Substitutions in a minibinder against L-2,4-diaminobutyric acid acetyltransferase

The target was L-2,4-diaminobutyric acid acetyltransferase from Actinomycetes.

Target sequence: MIGTIAFRAPRPDEGAQLWELARDSERLDLNTPYAYMLWARDFRETTVVADVDDELVGFVTGFLRPEDPTTLMIWQVAVDESQRGRGIAGRMLDELASRTGAAAVETTITRANEASVRLFASFAERRGAEHTVTDLFAPEHFPGTEGEWEAELLHRIAPLRPEPREETEALDALEEAIR

Starting binder sequence: DDDDFDDEDDAGLSEEELYEKFLRRYMIVLNRSIKRIKKKLKKSDEVIEEYKKEGNKKKVKTIKLAQKVLKKRETVLYKSKDKVLKKMEKRKKQ

Modelled complex:
């Protein structure tokens, strides 16, 4: 067996570790450590972390939209480089959607971010949910000079419905049979 | 199929060029998902025929349920694909 993967809410004192993982990814817009500390403590119910052999290797930070609390907004997703390709990011999204019971998932993705597009498209497929993309934050909405900021597109995945156990079991049975 | 997403240099592309590239990439993702589902449905027909030859009605019923779920997922993917195609058509008219 490959090393054991476990998913859980962060401990309130794990914000610094989330920040370090985000910093070390070099793929994320790094926020202040304070932001990650708030997520580990005050938004822990909408945050999931992944451990491999008791080492924290990934996280998803999110929040329920105040104006639509049935929608889970995903802020950041990170997986340690050494653990990529194991489906950890997708499994964290699955865990968080299940834990929160959200009716929809939203996130913003720049047009150049292929990895995130793949991640959320795959999530939508597994949930049998519609995946729509609309304009949300244009470059001119951001402060600064022309060309400094990329547009952020809103990806919305809805409706999220738990699959009945018998349907999950049927899909597993098919996978076994065609193996 | 990680190799199907080229790491093209995005530096210097306009917002319009990035959006066009995004639409093409997103279409590729959707088409791959549909192709995987169609392949599984085709294989599932073969599995059903084998279980029918064995007289295993319970397993036939189970695989048919899996087909129903996959067909539902395929329908949703086509809805997403249609929305992308409409966006691509609007940009061509500009």
């Amino acid at each position: 067996m490959i090393g054991t993967i476990a998913f859980r809410a962060p401990r309130p004192d794990e914000g610094a570790q989330l920040w370090e993982l985000a910093r070390d990814s070099e793929r994320l817009d790094l926020n202040t450590p304070y932001a990650y500390m708030l997520w580990a403590r005050d938004f822990r119910e909408t945050t999931v972390v992944a451990d491999v052999d008791d080492e924290l290797v990934g996280f998803v930070t999110g929040f329920l939209r105040p104006e639509d609390p049935t929608t889970l907004m995903i802020w950041q997703v990170a997986v340690d480089e050494s653990q990529r390709g194991r489906g950890i990011a997708g499994r964290m999204l699955d865990e968080l959607a299940s834990r929160t019971g959200a009716a929809a998932v939203e996130t913003t993705i720049t047009r150049a971010n292929e990895a995130s597009v793949r991640l959320f498209a795959s999530f939508a497929e597994r949930r049998g949910a519609e995946h729509t993309v609309t304009d949300l934050f244009a470059p001119e909405h951001f402060p600064g000079t022309e060309g400094e900021w990329e547009a952020e597109l809103l990806h919305r995945i809805a409706p999220l419905r738990p699959e009945p156990r018998e349907e999950t079991e049927a899909l597993d049975a098919l996978e076994e049979a065609i193996r | 199929d990680d190799d199907d997403f080229d790491d093209e240099d995005d530096a210097g592309l306009s917002e319009e060029e990035l959006y066009e590239k995004f639409l093409r990439r997103y279409m590729i993702v959707l088409n791959r998902s549909i192709k995987r589902i169609k392949k599984k449905l085709k294989k599932s027909d073969e599995v059903i025929e084998e279980y029918k030859k064995e007289g295993n009605k319970k397993k036939v019923k189970t695989i048919k349920l899996a087909q129903k779920v996959l067909k539902k997922r395929e329908t949703v993917l086509y809805k997403s694909k249609d929305k992308v195609l409409k966006k691509m058509e609007k940009r061509k008219k500009q």

All structures and binding changes described here were predicted by a computational model, not measured.

The first mutant carried K43L in binder helix 2, and predicted binding was essentially unchanged from the starting design, which remained the reference. Lys43 had rested against target Ile178, and leucine did the same. The hydrocarbon stem of a lysine can evidently serve much like a nonpolar side chain here.

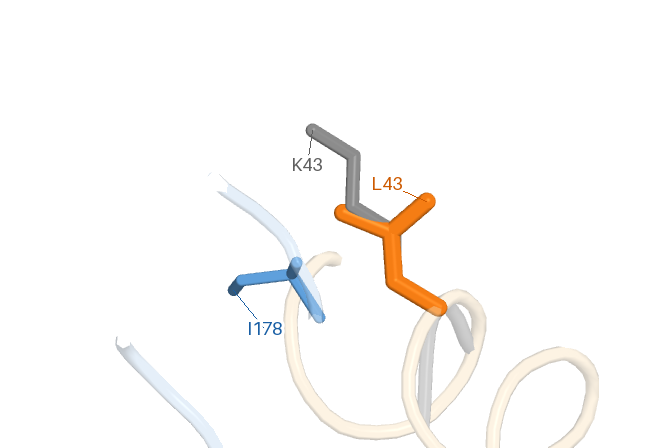
K43L is shown beside target Ile178, with the old side chain gray, the new one orange and the target blue. These views use one predicted model apiece and draw its polar contacts as dashes; the discussion ignores those that don't recur across predictions.

V29F+V47I, both in helix 2, left predicted binding about the same and was set aside. Phe29 kept the contact with target Arg118 and added Ala121, while Ile47 extended from target Ala177 to Ile178. However, binder Tyr26 and Ser80 lost their hydrogen bonds to the backbone of target His131, so gains and losses may have cancelled.

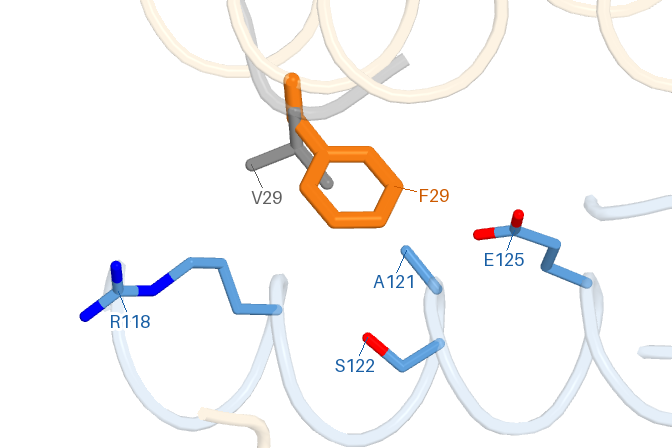
V29F is shown with target Arg118, Ala121, Ser122 and Glu125.

V29I improved predicted binding. Valine had lain against target Arg118, and isoleucine, one carbon larger, also reached Val117 on the same target helix. Binder Arg73 gained a hydrogen bond to the backbone of target Glu125 as well. The modest extension probably filled spare room without disturbing its neighbors. This mutant became the reference.

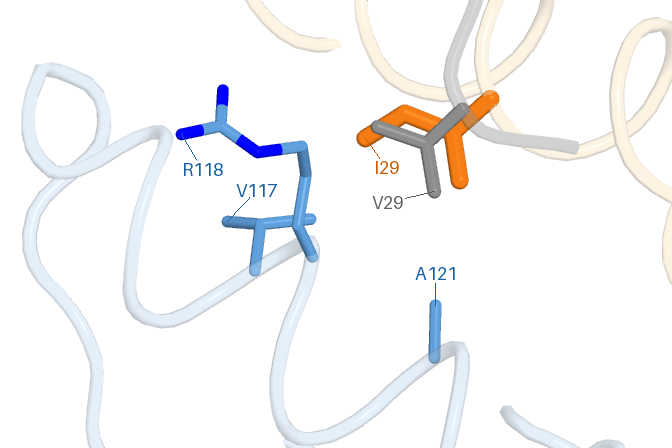
V29I is shown with target Val117, Arg118 and Ala121.

With L65H+V76Y in helix 3, predicted binding was greatly reduced. Leu65 had lain along target Glu166, Glu167 and Ala170, and Val76 against target Gly128, Ala129 and Glu130. The mutant could not be placed reliably on the target, so its contacts are unknown. Either a more polar residue at 65 or a bulky ring at 76 could have spoiled the fit.

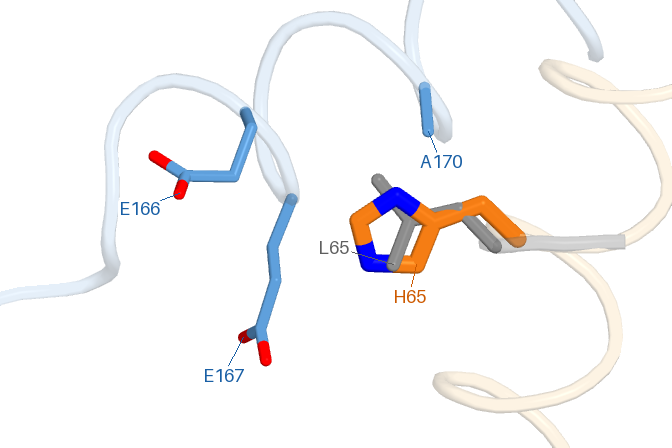
L65H is shown with target Glu166, Glu167 and Ala170.

K43L was tried again, now alongside Ile29, and made no appreciable difference to predicted binding. Leucine simply took over the lysine's contact with target Ile178, suggesting that the charge mattered little there. Lys43 stayed.

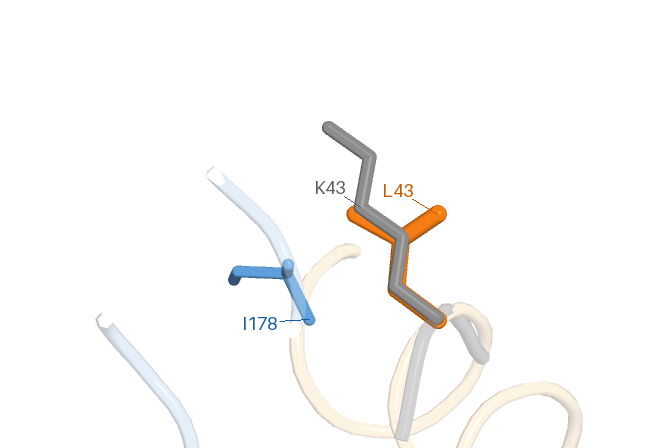
K43L is shown next to target Ile178.

I29P reduced predicted binding. Where isoleucine had met target Val117 and Arg118, proline only grazed Ala121. Proline also lacks the backbone amide hydrogen that a helix uses, so it may have distorted helix 2 besides removing useful packing.

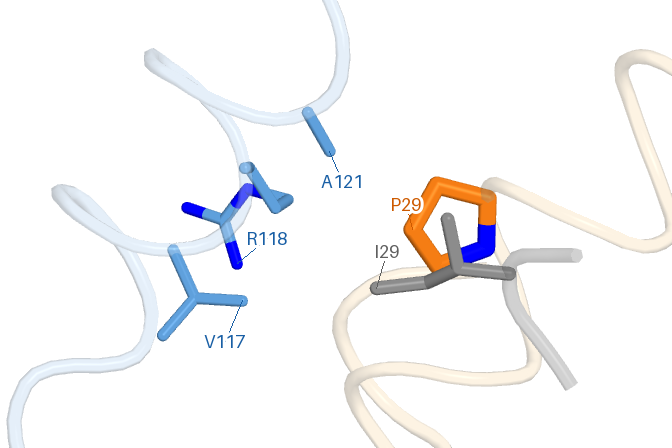
I29P is shown with target Val117, Arg118 and Ala121.

For I63V+R73K, both in helix 3, predicted binding was reduced. The shorter Val63 kept only a marginal contact with target Leu174. Arg73 had leaned on target Arg126 and hydrogen-bonded to the backbone of Glu125 and Arg126. Of these, lysine kept just the bond to Arg126, though it formed a salt bridge with target Glu163. Both substitutions gave something up, and their effects could not be separated.

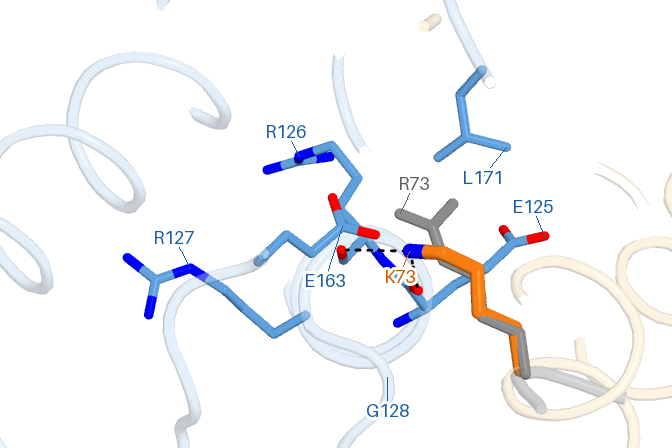
R73K is shown with target residues including Glu125, Arg126 and Glu163.

F5L, in helix 1, left predicted binding effectively unchanged and was not kept. Phe5 had contacted target Glu114, whereas leucine contacted target Arg118. Trading one neighbor for another at no evident cost suggests that this position did not depend on an aromatic ring.

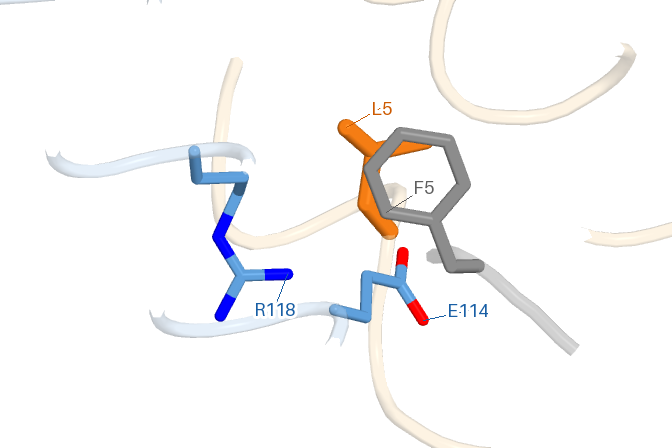
F5L is shown with target Glu114 and Arg118.

Y19F+A66E sharply reduced predicted binding, and no trustworthy bound arrangement emerged. In the reference, Tyr19 of helix 2 touched target Arg111 and Leu153, and Ala66 of helix 3 nestled against target Ala170, Leu171 and Leu174. A larger, charged glutamate would suit that nonpolar patch poorly, but this mutant alone could not exclude a cost from losing the tyrosine hydroxyl.

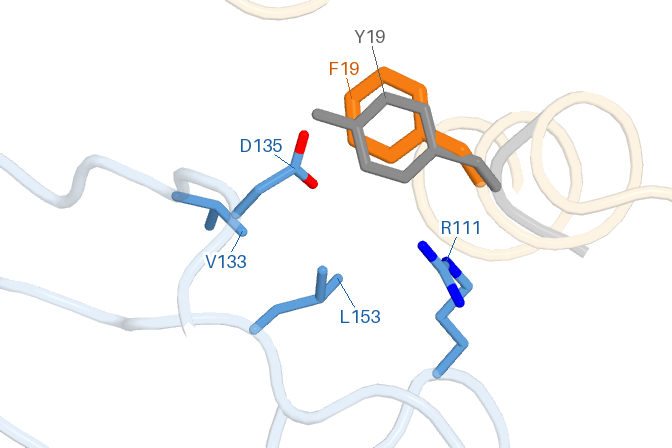
Y19F is laid onto the earlier design's pose, with target Arg111, Val133, Asp135 and Leu153.

With A66L alone, predicted binding was greatly reduced. The model could not settle on where the binder sat. Leucine is chemically compatible with target Ala170, Leu171 and Leu174, which surrounded the alanine, so size is the likelier problem. Where two helices approach closely, a methyl group may be all that fits.

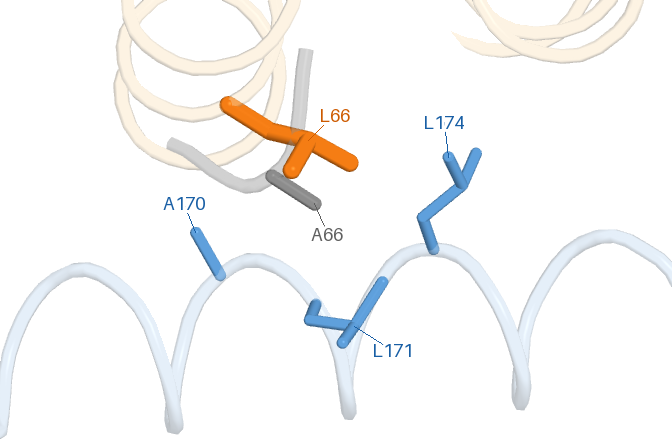
A66L is shown with target Ala170, Leu171 and Leu174.

The I29Y mutant showed reduced predicted binding. Tyrosine reached target Ala121 and hydrogen-bonded to the backbone of Ser122, but it gave up isoleucine's contacts with target Val117 and Arg118. The new bond apparently did not repay that loss. Like the earlier phenylalanine, the ring extended along the target helix without engaging Val117.

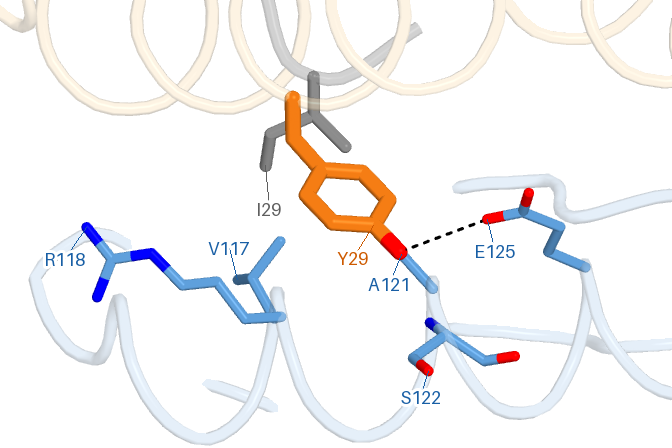
I29Y is shown with target Val117, Arg118, Ala121, Ser122 and Glu125.

R36P+A66Y brought a large reduction in predicted binding and left the binder's placement uncertain. Proline removed the arginine that had formed a salt bridge with target Glu125, and it may have bent helix 2. Tyrosine put a large ring where alanine had fitted against target Ala170, Leu171 and Leu174. Given the A66L result, crowding might have been enough, though neither substitution was isolated.

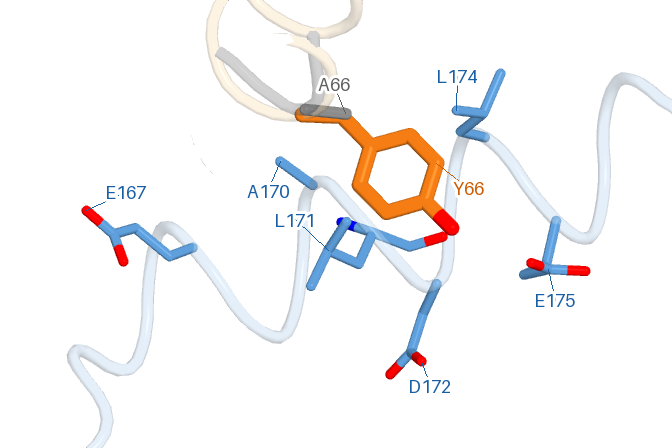
A66Y is laid onto the earlier design's pose, with target residues including Ala170, Leu171 and Leu174.

With K72R+V76A in helix 3, predicted binding improved. Lys72 had lacked a consistent partner, but arginine formed a salt bridge with target Glu167 and lay against target Arg161, despite their like charges. Ala76 kept valine's contacts with target Gly128 and Ala129 and released Glu130, against which binder Lys79 now settled. The gain could have come from arginine's new interactions, from an easier fit of alanine against the target loop, or from both. The pair was carried into the new reference.

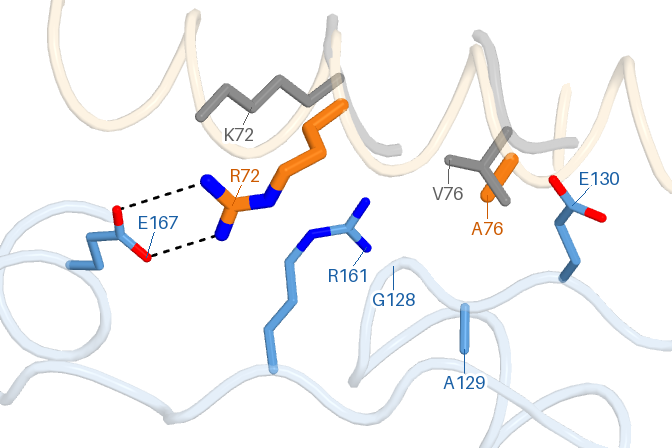
K72R+V76A is shown with target Gly128, Ala129, Glu130, Arg161 and Glu167.

Y19F on its own left predicted binding roughly unchanged. Phenylalanine held on to target Leu153 but not Arg111, and binder Lys87 lost its hydrogen bond to the backbone of target Val133. Tyr19 was retained, yet its hydroxyl seemed dispensable, which points to A66E as the likely cause of the loss in Y19F+A66E.

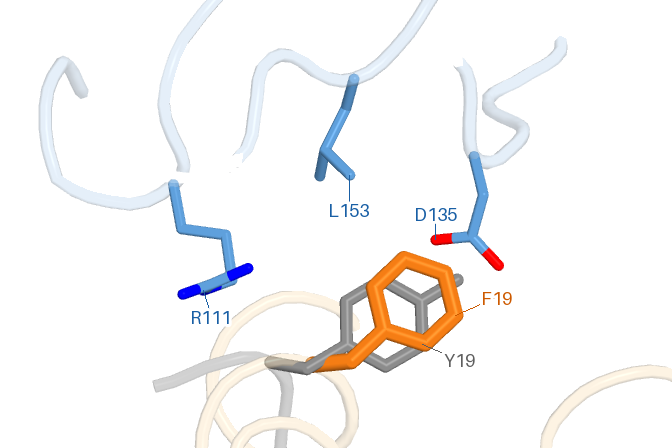
Y19F is shown with target Arg111, Asp135 and Leu153.

V84A, in helix 3, improved predicted binding and joined the reference. Neither valine nor alanine made a lasting contact with the target. Elsewhere, a backbone hydrogen bond appeared between binder Glu15 and target Arg111, while binder Tyr26 lost a hydrogen bond to target His131 but kept the one to its backbone. These contacts do not explain the gain, which may have been an indirect effect on how the binder's helices sat.

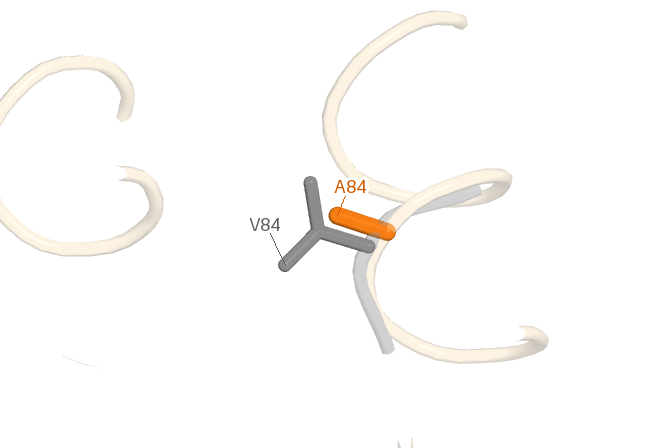
V84A is shown with no target residue near enough to be drawn.

L77Y, in the same helix, strongly reduced predicted binding. Leucine had only brushed target Glu125, and tyrosine made fuller contact with it. Yet binder Phe22 came away from target Val117, binder Tyr26 no longer rested on target His131, and the backbone bond between binder Glu15 and target Arg111 disappeared. The ring may have wedged the surfaces apart, at a cost that a new salt bridge from binder Arg91 to target Asp135 did not offset.

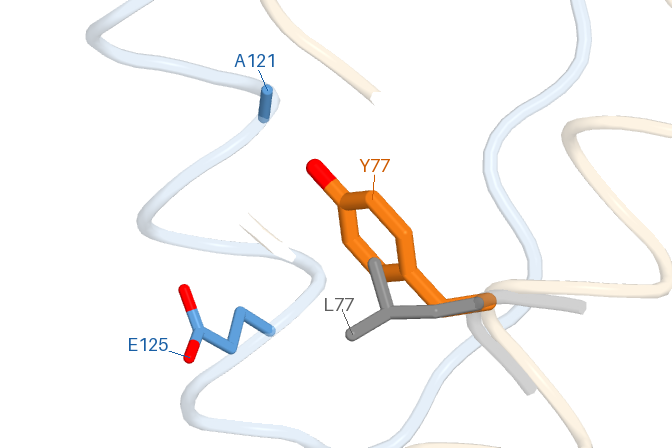
L77Y is shown with target Ala121 and Glu125.

For Y26V+I63Y, predicted binding was much reduced. Tyr26 had covered target His131 and Val133 and hydrogen-bonded to the backbone of that strand, and valine kept none of this. Tyr63 spread beyond target Leu174 to Ala173 and Ala177, while binder Phe22 lost target His155 and binder Ile29 lost target Arg118. Removal of Tyr26 is a plausible cause, but extra bulk at 63 may also have shifted the binder.

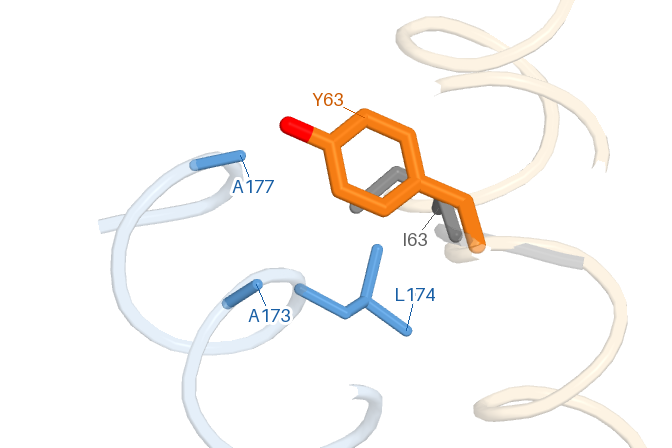
I63Y is shown with target Ala173, Leu174 and Ala177.

A66F reduced predicted binding by a wide margin. Phenylalanine still contacted target Leu171 and Leu174 but lost Ala170. On neighboring helix 2, binder Lys40, Ser44 and Val47 parted from target Glu175, Leu174 and Ala177, respectively. This supports the inference that a large residue at 66 pushes the target helix away from the binder.

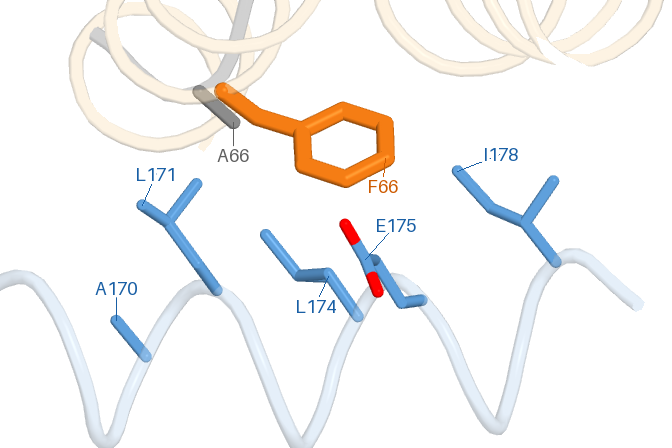
A66F is shown with target Ala170, Leu171, Leu174, Glu175 and Ile178.

The best design overall was V29I+K72R+V76A+V84A. Its predicted binding was greatly improved over the starting design, and its interface was modelled with confidence.

Final binder sequence: DDDDFDDEDDAGLSEEELYEKFLRRYMIILNRSIKRIKKKLKKSDEVIEEYKKEGNKKKVKTIKLAQKVLKRRETALYKSKDKALKKMEKRKKQ

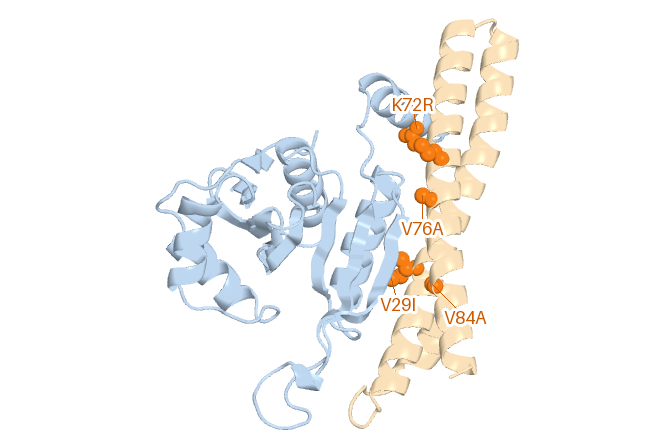
The final complex is shown with the target pale blue, the binder pale orange and the side chains that differ from the start as orange spheres.

For this target, the predictions favor a binder that lays helices 2 and 3 closely across the surface, with side chains sized to the available room. At one end, aromatic residues carried the interface: binder Phe22 lay among target Arg111, Val117, Val133, Leu153 and His155, and binder Tyr26 engaged the target strand at His131, although neither was varied alone. Position 29 favored the medium-sized, aliphatic isoleucine over valine, proline and tyrosine. It still met target Arg118 in the final model, though its contact with Val117 did not persist.

At the other end, the nonpolar face of the target helix bearing Ala170, Leu171 and Leu174 was matched by a small Ala66 on the binder, flanked by aliphatic Ile63, Leu65, Val69 and Leu70. Basic binder residues complemented the target's acidic ones, with Arg25 pairing with Glu114, Arg36 with Glu125, Lys40 with Glu175, and Lys79 and Lys83 with Glu130. Binder Arg73 held the target backbone at Glu125 and Arg126. The predictions also favor arginine at 72 together with alanine at 76, and alanine at 84, while the substitutions tried alone at 5, 19 and 43 made little difference.

The predictions argue against a large residue at 66, tyrosine at 29 or 77, and proline within helix 2. Added bulk often won a local contact while costing others, so a substitution is best judged by what happens across the whole modelled interface.